# Reshaping a nanobody against ribonuclease VapC

The target is ribonuclease VapC from Cyanobacteriota.

Target sequence: MKKALLDTNILSYFLRGELQVVTKLSEYQQFHSNLTFSILTYYEIKSGLLYKDAGKLLQQFEILANGSEILPLDLEIANVASIIYTDLRQRGLLITPIDLLIAASAIQHDCVLITANIKHFQNIFNLEYDNWAAPPLS

Starting nanobody, numbered sequentially rather than by an antibody scheme: EVQLVESGGGLVQPGRSLTLSCAASGSISDDDENGWYRQAPGKQRELVAAILRDRTYYADSVKGRFTISRDNAKNSIYLQMNSLRPEDTALYYCARMNIFRPELTYWGQGTQVTVSS

The predicted pose of the binder on its target:
């Protein structure tokens, strides 16, 4: 099973115990001991939890994050992101900078991007993606 | 540290039923996912059924035939397997994953189920 990069929406579903996502993650854990997400996803979840004053869930998220692989941004990811940016802009399909950098992180680290927002990422070349929150389609 | 011990496996004829049990050394938390996996010879281990809080999951191959349940007082998870088929022949494992410590997933040693005419 290929290494997965979890985006913000998927990790939020997991933290709430949404069974569809939890079962996918438990199957994934057979092949990969640690969850993996971007430093940008860490920022988005933590800032949201701080804004909502969700102290208990914030403590639980920090425990999860401490046992997870958190991918930093670097020059290689910035280079990949710049290529994606140019292609999407030329095609009139530009997405937010955060989503673009998350996609670049997935490509650079040879991960499948797991996202509930397939529409945001479907036009990025060389990106593998899936949605663990959706019911299986035949 | 949690220890999981499966029991209830055996040799049965097609169409018969078995109940698998998974006894745990520690209490089941609301944040624990408990699951049953199976591995047939030469195949990858697959998730068969899972329970988290009040919700259950079943693989398509077992829907309507298998039922997972939990008894918190006995620290036990059960898999009721009805209408057994030769394709259900496998080593069955129980597993427990806390959703906030997924890197510490615990596994049992497995119990063999053989369905043979």

All structures and binding outcomes here are computed predictions, untested by experiment.

## 1. R55Y/P102S

In the starting template, binder Arg55 in CDR2 forms a salt bridge with target Glu18, hydrogen-bonds to the Gly17 backbone and touches Leu19. Binder Pro102 in CDR3 nestles among target Phe14, Gln29, Leu35 and Leu64. True or false: R55Y/P102S strengthens predicted binding?

False; it becomes far weaker, and the mutant cannot be placed reliably on the target. Losing proline's rigid, nonpolar ring may matter, but the two substitutions cannot be judged separately.

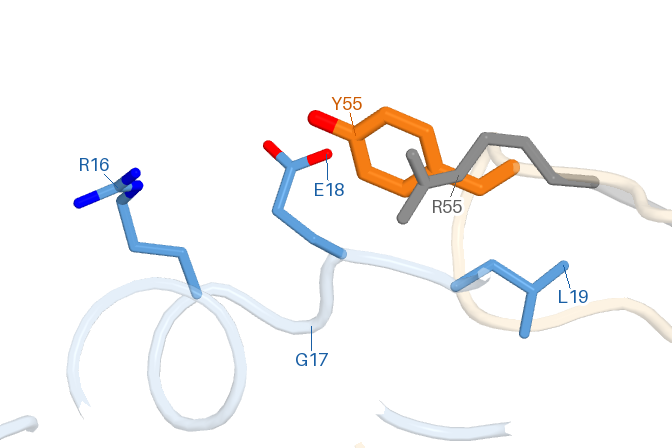
R55Y, with the old side chain in gray, the new one in orange, and target Arg16, Gly17, Glu18 and Leu19 in blue. In every panel, a dashed line is a polar contact in that particular model; the text follows the consensus of the predictions, so the two can differ.

## 2. M97F

Binder Met97 in CDR3 rests against target Phe14 and Ser26. What is the predicted consequence of M97F?

Greatly reduced binding, with no dependable model of the complex. In this template's surroundings, a rigid ring may not fit where flexible methionine does.

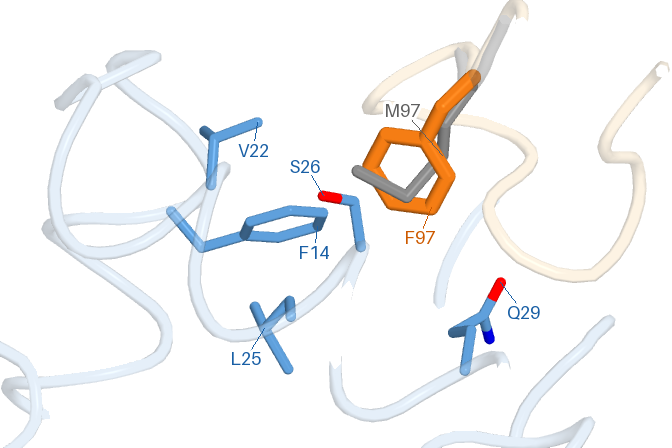
M97F with target Phe14, Val22, Leu25, Ser26 and Gln29.

## 3. R55K

R55K preserves the positive charge of binder Arg55, which contacts target Gly17, Glu18 and Leu19. Keep, cut, or indifferent?

Keep; predicted binding improves, and this mutant becomes the template. Lys55 retains only the Leu19 contact, so the salt bridge and backbone hydrogen bond appear dispensable. Elsewhere, binder framework residue Arg45 gains a hydrogen bond to target Gln30. That may help, though the contacts at position 55 do not explain the gain.

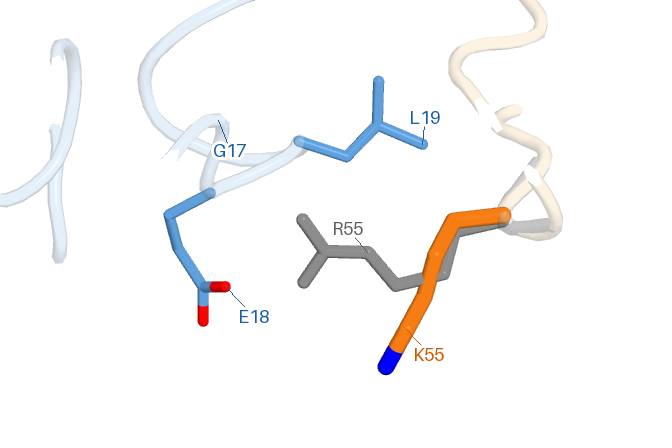
R55K beside target Gly17, Glu18 and Leu19.

## 4. Y57H/M97F

Binder Tyr57 in CDR2 lies against target Leu19 and Thr23, while binder Met97 now meets target Phe14, Leu25 and Ser26. Is it true that Y57H/M97F strengthens binding?

No; predicted binding is much weaker, and no trustworthy arrangement emerges. M97F has already fared badly alone, so it could account for the loss without any harm from histidine.

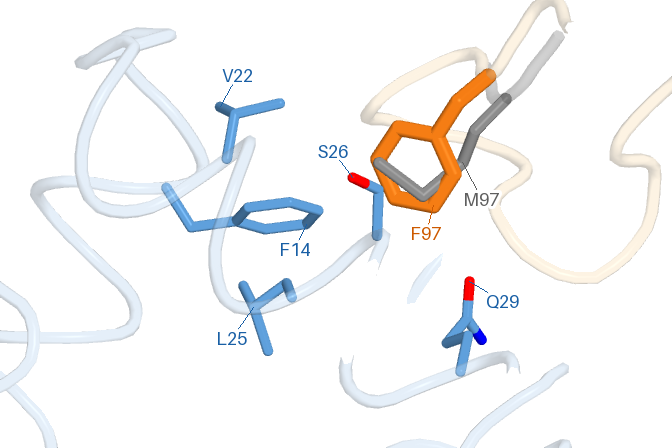
The M97F substitution amid target Phe14, Val22, Leu25, Ser26 and Gln29.

## 5. M97F

Here M97F is the only substitution in the Lys55 template, replacing the methionine that touches target Phe14, Leu25 and Ser26. How does binding respond?

It is predicted to fall sharply, again leaving the binder's placement uncertain. Lysine in CDR2 apparently does nothing to accommodate the ring in CDR3.

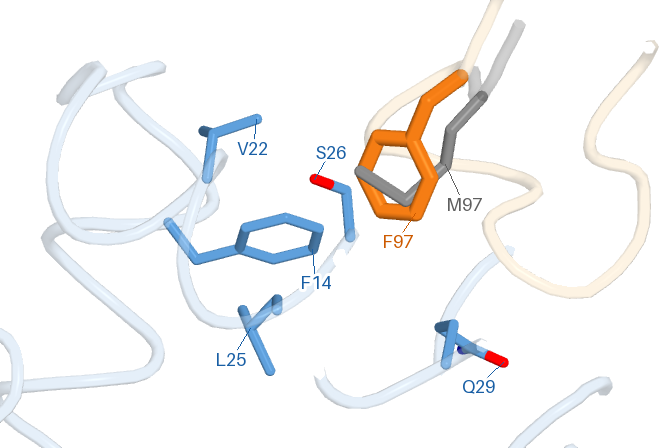
M97F near target Phe14, Leu25 and Ser26.

## 6. R101W

Binder Arg101 in CDR3 leans on target Ile63. What is the call on R101W: keep, cut, or indifferent?

Cut; computed binding worsens greatly, and no reliable contacts can be read. A hydrophobic neighbor does not guarantee room for tryptophan, and this position may need arginine's flexibility or charge.

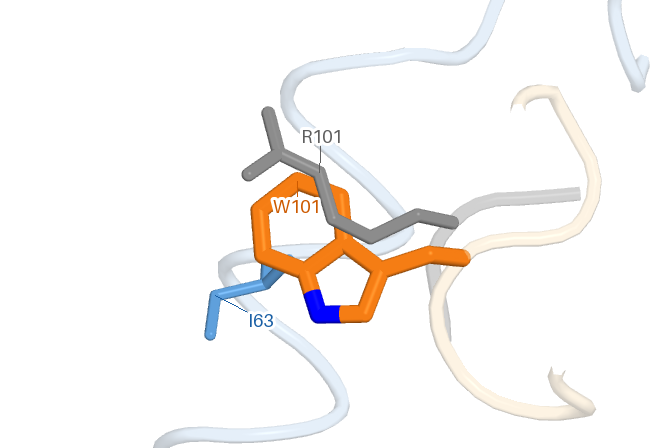
R101W next to target Ile63.

## 7. E33F

Binder Glu33 in CDR1 touches target Val22 and hydrogen-bonds to Ser26. True or false: E33F strengthens predicted binding?

True, and Phe33 joins Lys55 in the template. The ring spreads across target Leu19, Val22, Thr23 and Ser26, a partly nonpolar helix face that probably suits it better than a carboxylate. Binder Thr105 also gains a hydrogen bond to target Gln29. The improvement comes despite binder Tyr37 losing its bond to the target Ser26 backbone and binder Met97 losing touch with target Phe14.

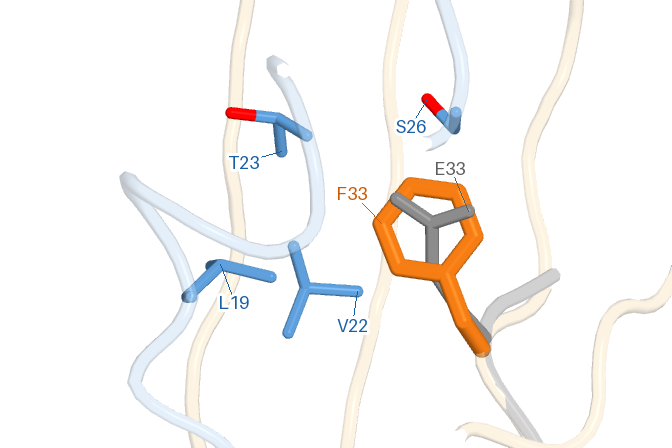
E33F with target Leu19, Val22, Thr23 and Ser26.

## 8. E103Q

Binder Glu103 in CDR3 sits against target Gly67. What happens when E103Q removes its charge?

Predicted binding is essentially unaltered, so the template retains glutamate. The similarly shaped glutamine makes the same Gly67 contact, suggesting that the charge contributes little.

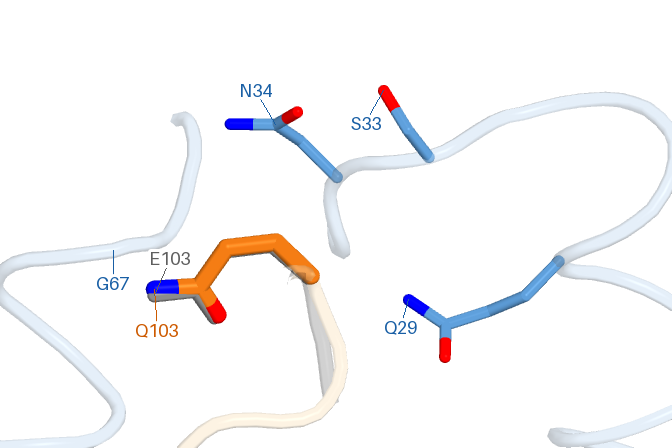
E103Q with target Gln29, Ser33, Asn34 and Gly67.

## 9. K55W/F100T

Binder Lys55 now only grazes target Glu18 and Leu19. Binder Phe100 in CDR3 contacts target Leu15 and Gln60, and its backbone hydrogen-bonds to that of target Leu64. Is K55W/F100T one to keep, one to cut, or neither?

Cut; predicted binding is far worse, with no well-defined complex. Threonine may leave Leu15 poorly covered, or tryptophan may crowd CDR2, but this mutant isolates neither effect.

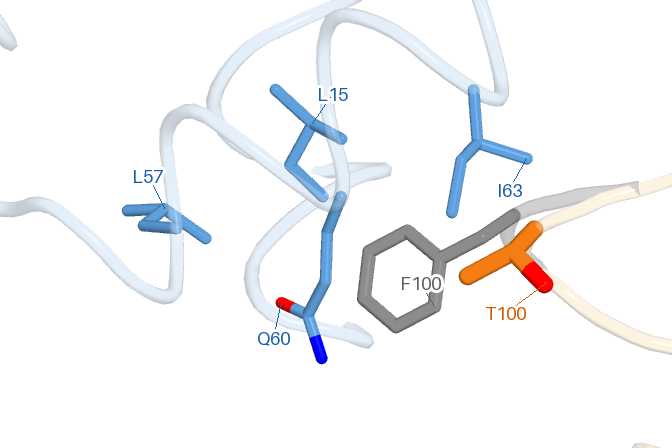
F100T among target Leu15, Leu57, Gln60 and Ile63.

## 10. L52W/F100Y

Binder Leu52 in CDR2 fits against target Gly17, Leu19 and Val22, while the binder's Phe100 ring meets target Leu15 and Gln60. True or false: L52W/F100Y strengthens binding?

False; modelled binding is much weaker. Trp52 reaches only Gly17, whereas Tyr100 keeps both ring contacts and adds a hydrogen bond to Gln60 but loses the backbone bond to target Leu64. Binder Pro102 trades target Phe14 for Leu25, and binder Arg53 and Glu103 lose target Arg16 and Gly67, respectively. The added bulk may shift both loops.

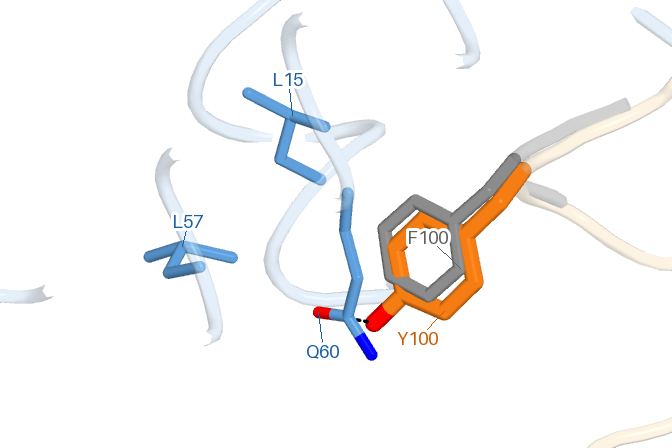
F100Y beside target Leu15, Leu57 and Gln60.

## 11. E103L

E103L makes the binder residue beside target Gly67 nonpolar. What is the expected effect on binding?

A large reduction. Leu103 keeps Gly67 and adds target Ser33 and Asn34, but binder Pro102 loses target Phe14. Since glutamine is tolerated, the likelier problem is a branched, greasy side chain beside a polar loop, rather than lost charge. Extra contacts are not necessarily favorable ones.

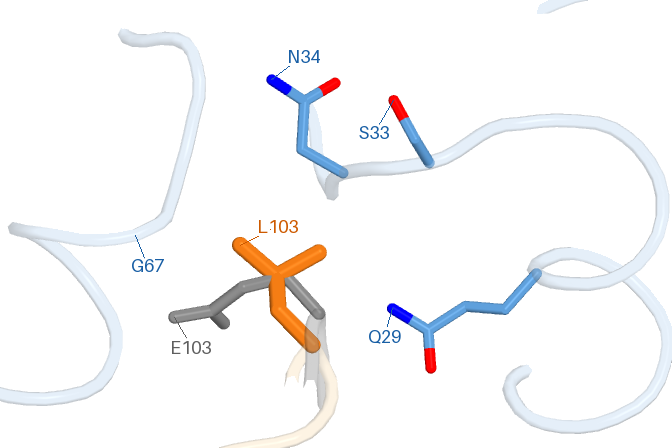
E103L near target Gln29, Ser33, Asn34 and Gly67.

## 12. Y57H

Binder Tyr57 covers target Leu19 and Thr23. Keep, cut, or indifferent for Y57H alone?

Indifferent; predicted binding is flat, and tyrosine stays. Histidine holds both contacts, although binder Leu52 slips off target Leu19. A smaller ring seems sufficient, which supports M97F as the source of trouble in mutant 4.

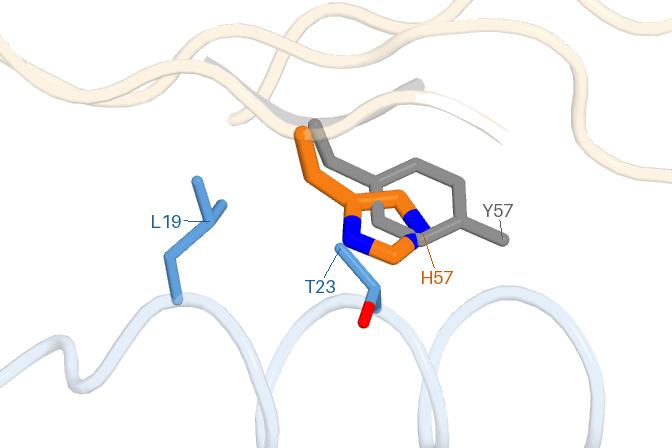
Y57H with target Leu19 and Thr23.

## 13. R53E

Binder Arg53 in CDR2 hydrogen-bonds to the backbone of target Arg16. Is it true that reversing its charge with R53E strengthens binding?

No; predicted binding drops steeply, and Glu53 makes no lasting contact with the target. Glutamate cannot donate a hydrogen bond to a backbone carbonyl as arginine can, which probably contributes to the loss.

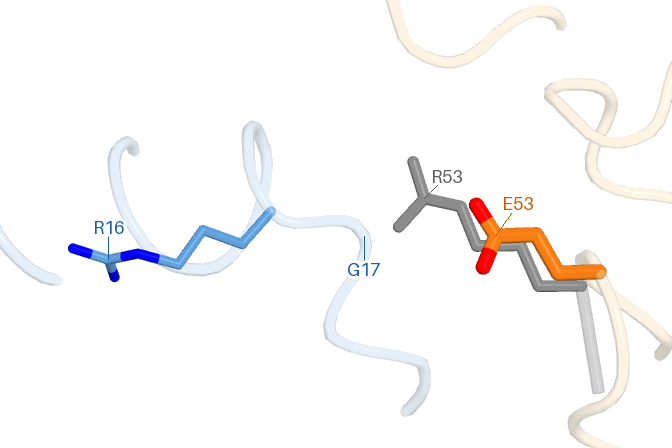
R53E beside target Arg16 and Gly17.

## 14. F33N

Binder Phe33 spans target Leu19, Val22, Thr23 and Ser26. How would you summarise the effect of F33N?

Greatly reduced predicted binding, with no credible placement of the binder. Like glutamate, the small, polar asparagine presumably lacks the broad nonpolar surface that suits this helix.

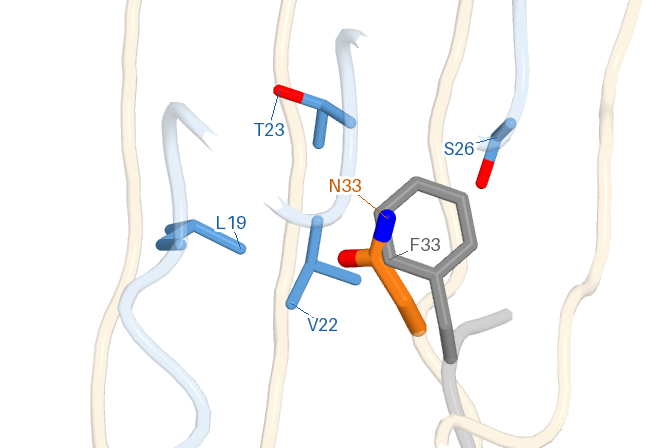
F33N near target Leu19, Val22, Thr23 and Ser26.

## 15. R53H/M97T

Binder Arg53 bonds to the target Arg16 backbone, and binder Met97 touches target Ser26. R53H/M97T shortens both side chains: keep, cut, or indifferent?

Cut; computed binding is far poorer. Neither new residue stays in contact with the target, perhaps for lack of reach, and their shares of the loss are unknown. Binder Leu47, Glu103 and Thr105 also lose their respective links to target Glu27, Gly67 and Gln29.

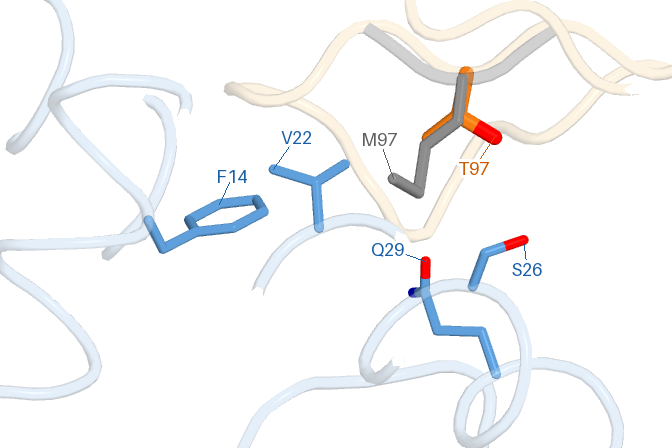
M97T with target Phe14, Val22, Ser26 and Gln29.

## 16. M97R

M97R replaces the binder methionine beside target Ser26 with a long, charged side chain. True or false: this strengthens predicted binding?

False; it weakens greatly. Arg97 still meets Ser26, but binder Leu47 and Ile99 part from target Glu27 and Phe14, respectively, and binder Thr105 loses its bond to target Gln29. A charge near this largely nonpolar patch may unsettle the wider interface.

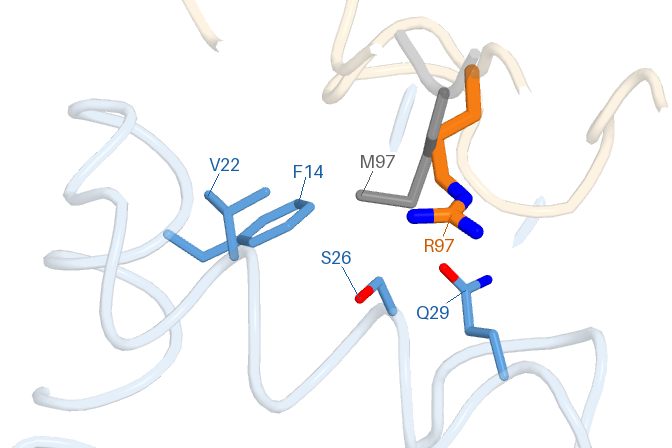
M97R amid target Phe14, Val22, Ser26 and Gln29.

## 17. F100Y

Binder Phe100 touches target Leu15 and Gln60 and shares a backbone hydrogen bond with Leu64. What does F100Y do alone?

Predicted binding is about the same, so phenylalanine remains. Tyrosine preserves those contacts and adds hydrogen bonds to Gln60 and the Leu15 backbone, which may merely repay the cost of taking its hydroxyl out of water. Mutant 10's loss therefore points to L52W, alone or in combination.

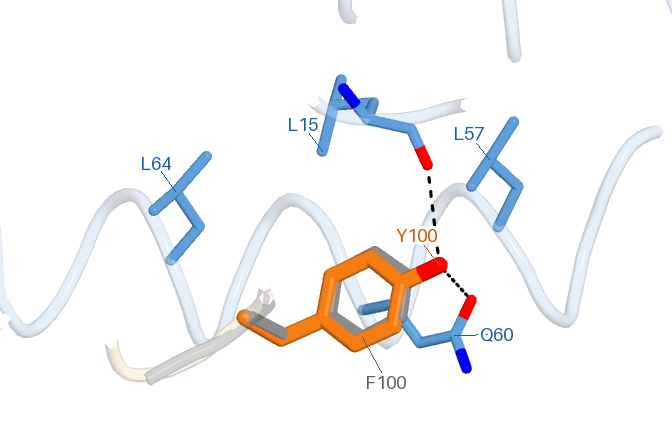
F100Y with target Leu15, Leu57, Gln60 and Leu64.

## 18. M97F/T105V

In the binder's CDR3, Met97 touches target Ser26 and Thr105 hydrogen-bonds to target Gln29. What is your call on M97F/T105V: keep, cut, or indifferent?

Keep; predicted binding improves, and both substitutions enter the template. Phe97 lies across target Val22, Leu25 and Ser26, while Val105 gives up the hydrogen bond and only brushes Gln29.

The earlier M97F mutants all carry Glu33 and Thr105. Phe33, Val105 or both may offer the ring a more welcoming nonpolar environment, but neither new substitution is tested alone in this template, so the credit belongs to the pair.

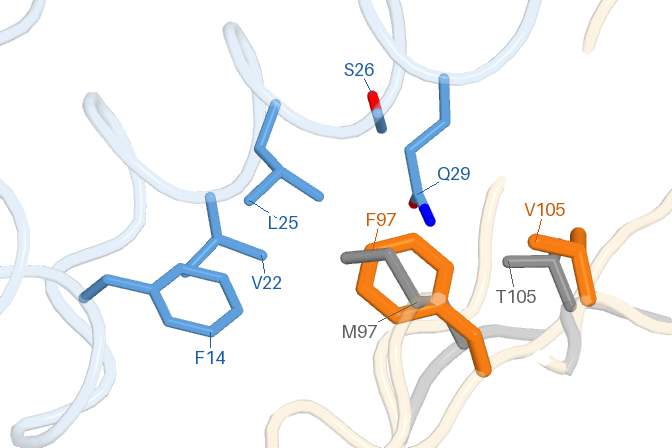
M97F/T105V with target Phe14, Val22, Leu25, Ser26 and Gln29.

## What the predictions favor

The best design carries E33F/R55K/M97F/T105V. Its interface is modelled with confidence, and its predicted binding is far better than the starting nanobody's.

Final sequence: EVQLVESGGGLVQPGRSLTLSCAASGSISDDDFNGWYRQAPGKQRELVAAILRDKTYYADSVKGRFTISRDNAKNSIYLQMNSLRPEDTALYYCARFNIFRPELVYWGQGTQVTVSS

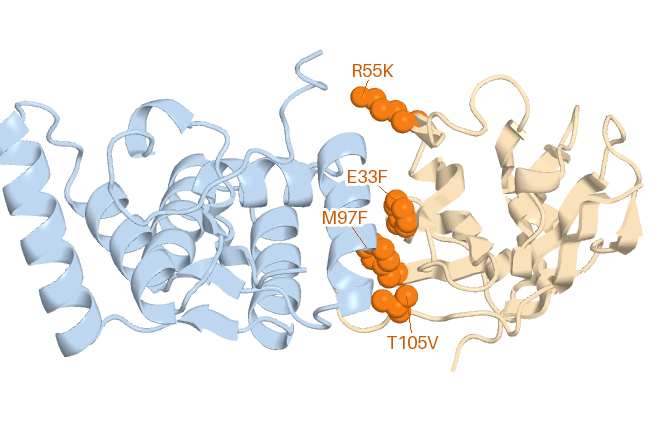
The whole final complex, with the target pale blue, the binder pale orange and the side chains that differ from the start as orange spheres.

The predictions favor nonpolar coverage of the target helix from Leu19 to Ser26. On the binder, that means phenylalanine at 33, leucine rather than tryptophan at 52, and a ring such as tyrosine or histidine at 57. Phenylalanine at 97 is favored only in the mutant that also has Phe33 and Val105.

Binder Ile99, Phe100 and Pro102 cover a second patch around target Phe14, Leu15 and Leu64, with tyrosine an equal option at 100. Hydrogen bonds run from binder Arg53 to the target Arg16 backbone and from binder Arg45 to target Gln30. Lysine is preferred to arginine at binder position 55, and 103 suits a polar side chain, charged or not.

The predictions argue against giving the binder a small polar residue at 33, an acid at 53, arginine at 97, tryptophan at 101 or leucine at 103. Overall, they favor nonpolar side chains that fit their neighbors over bulk or extra hydrogen bonds alone.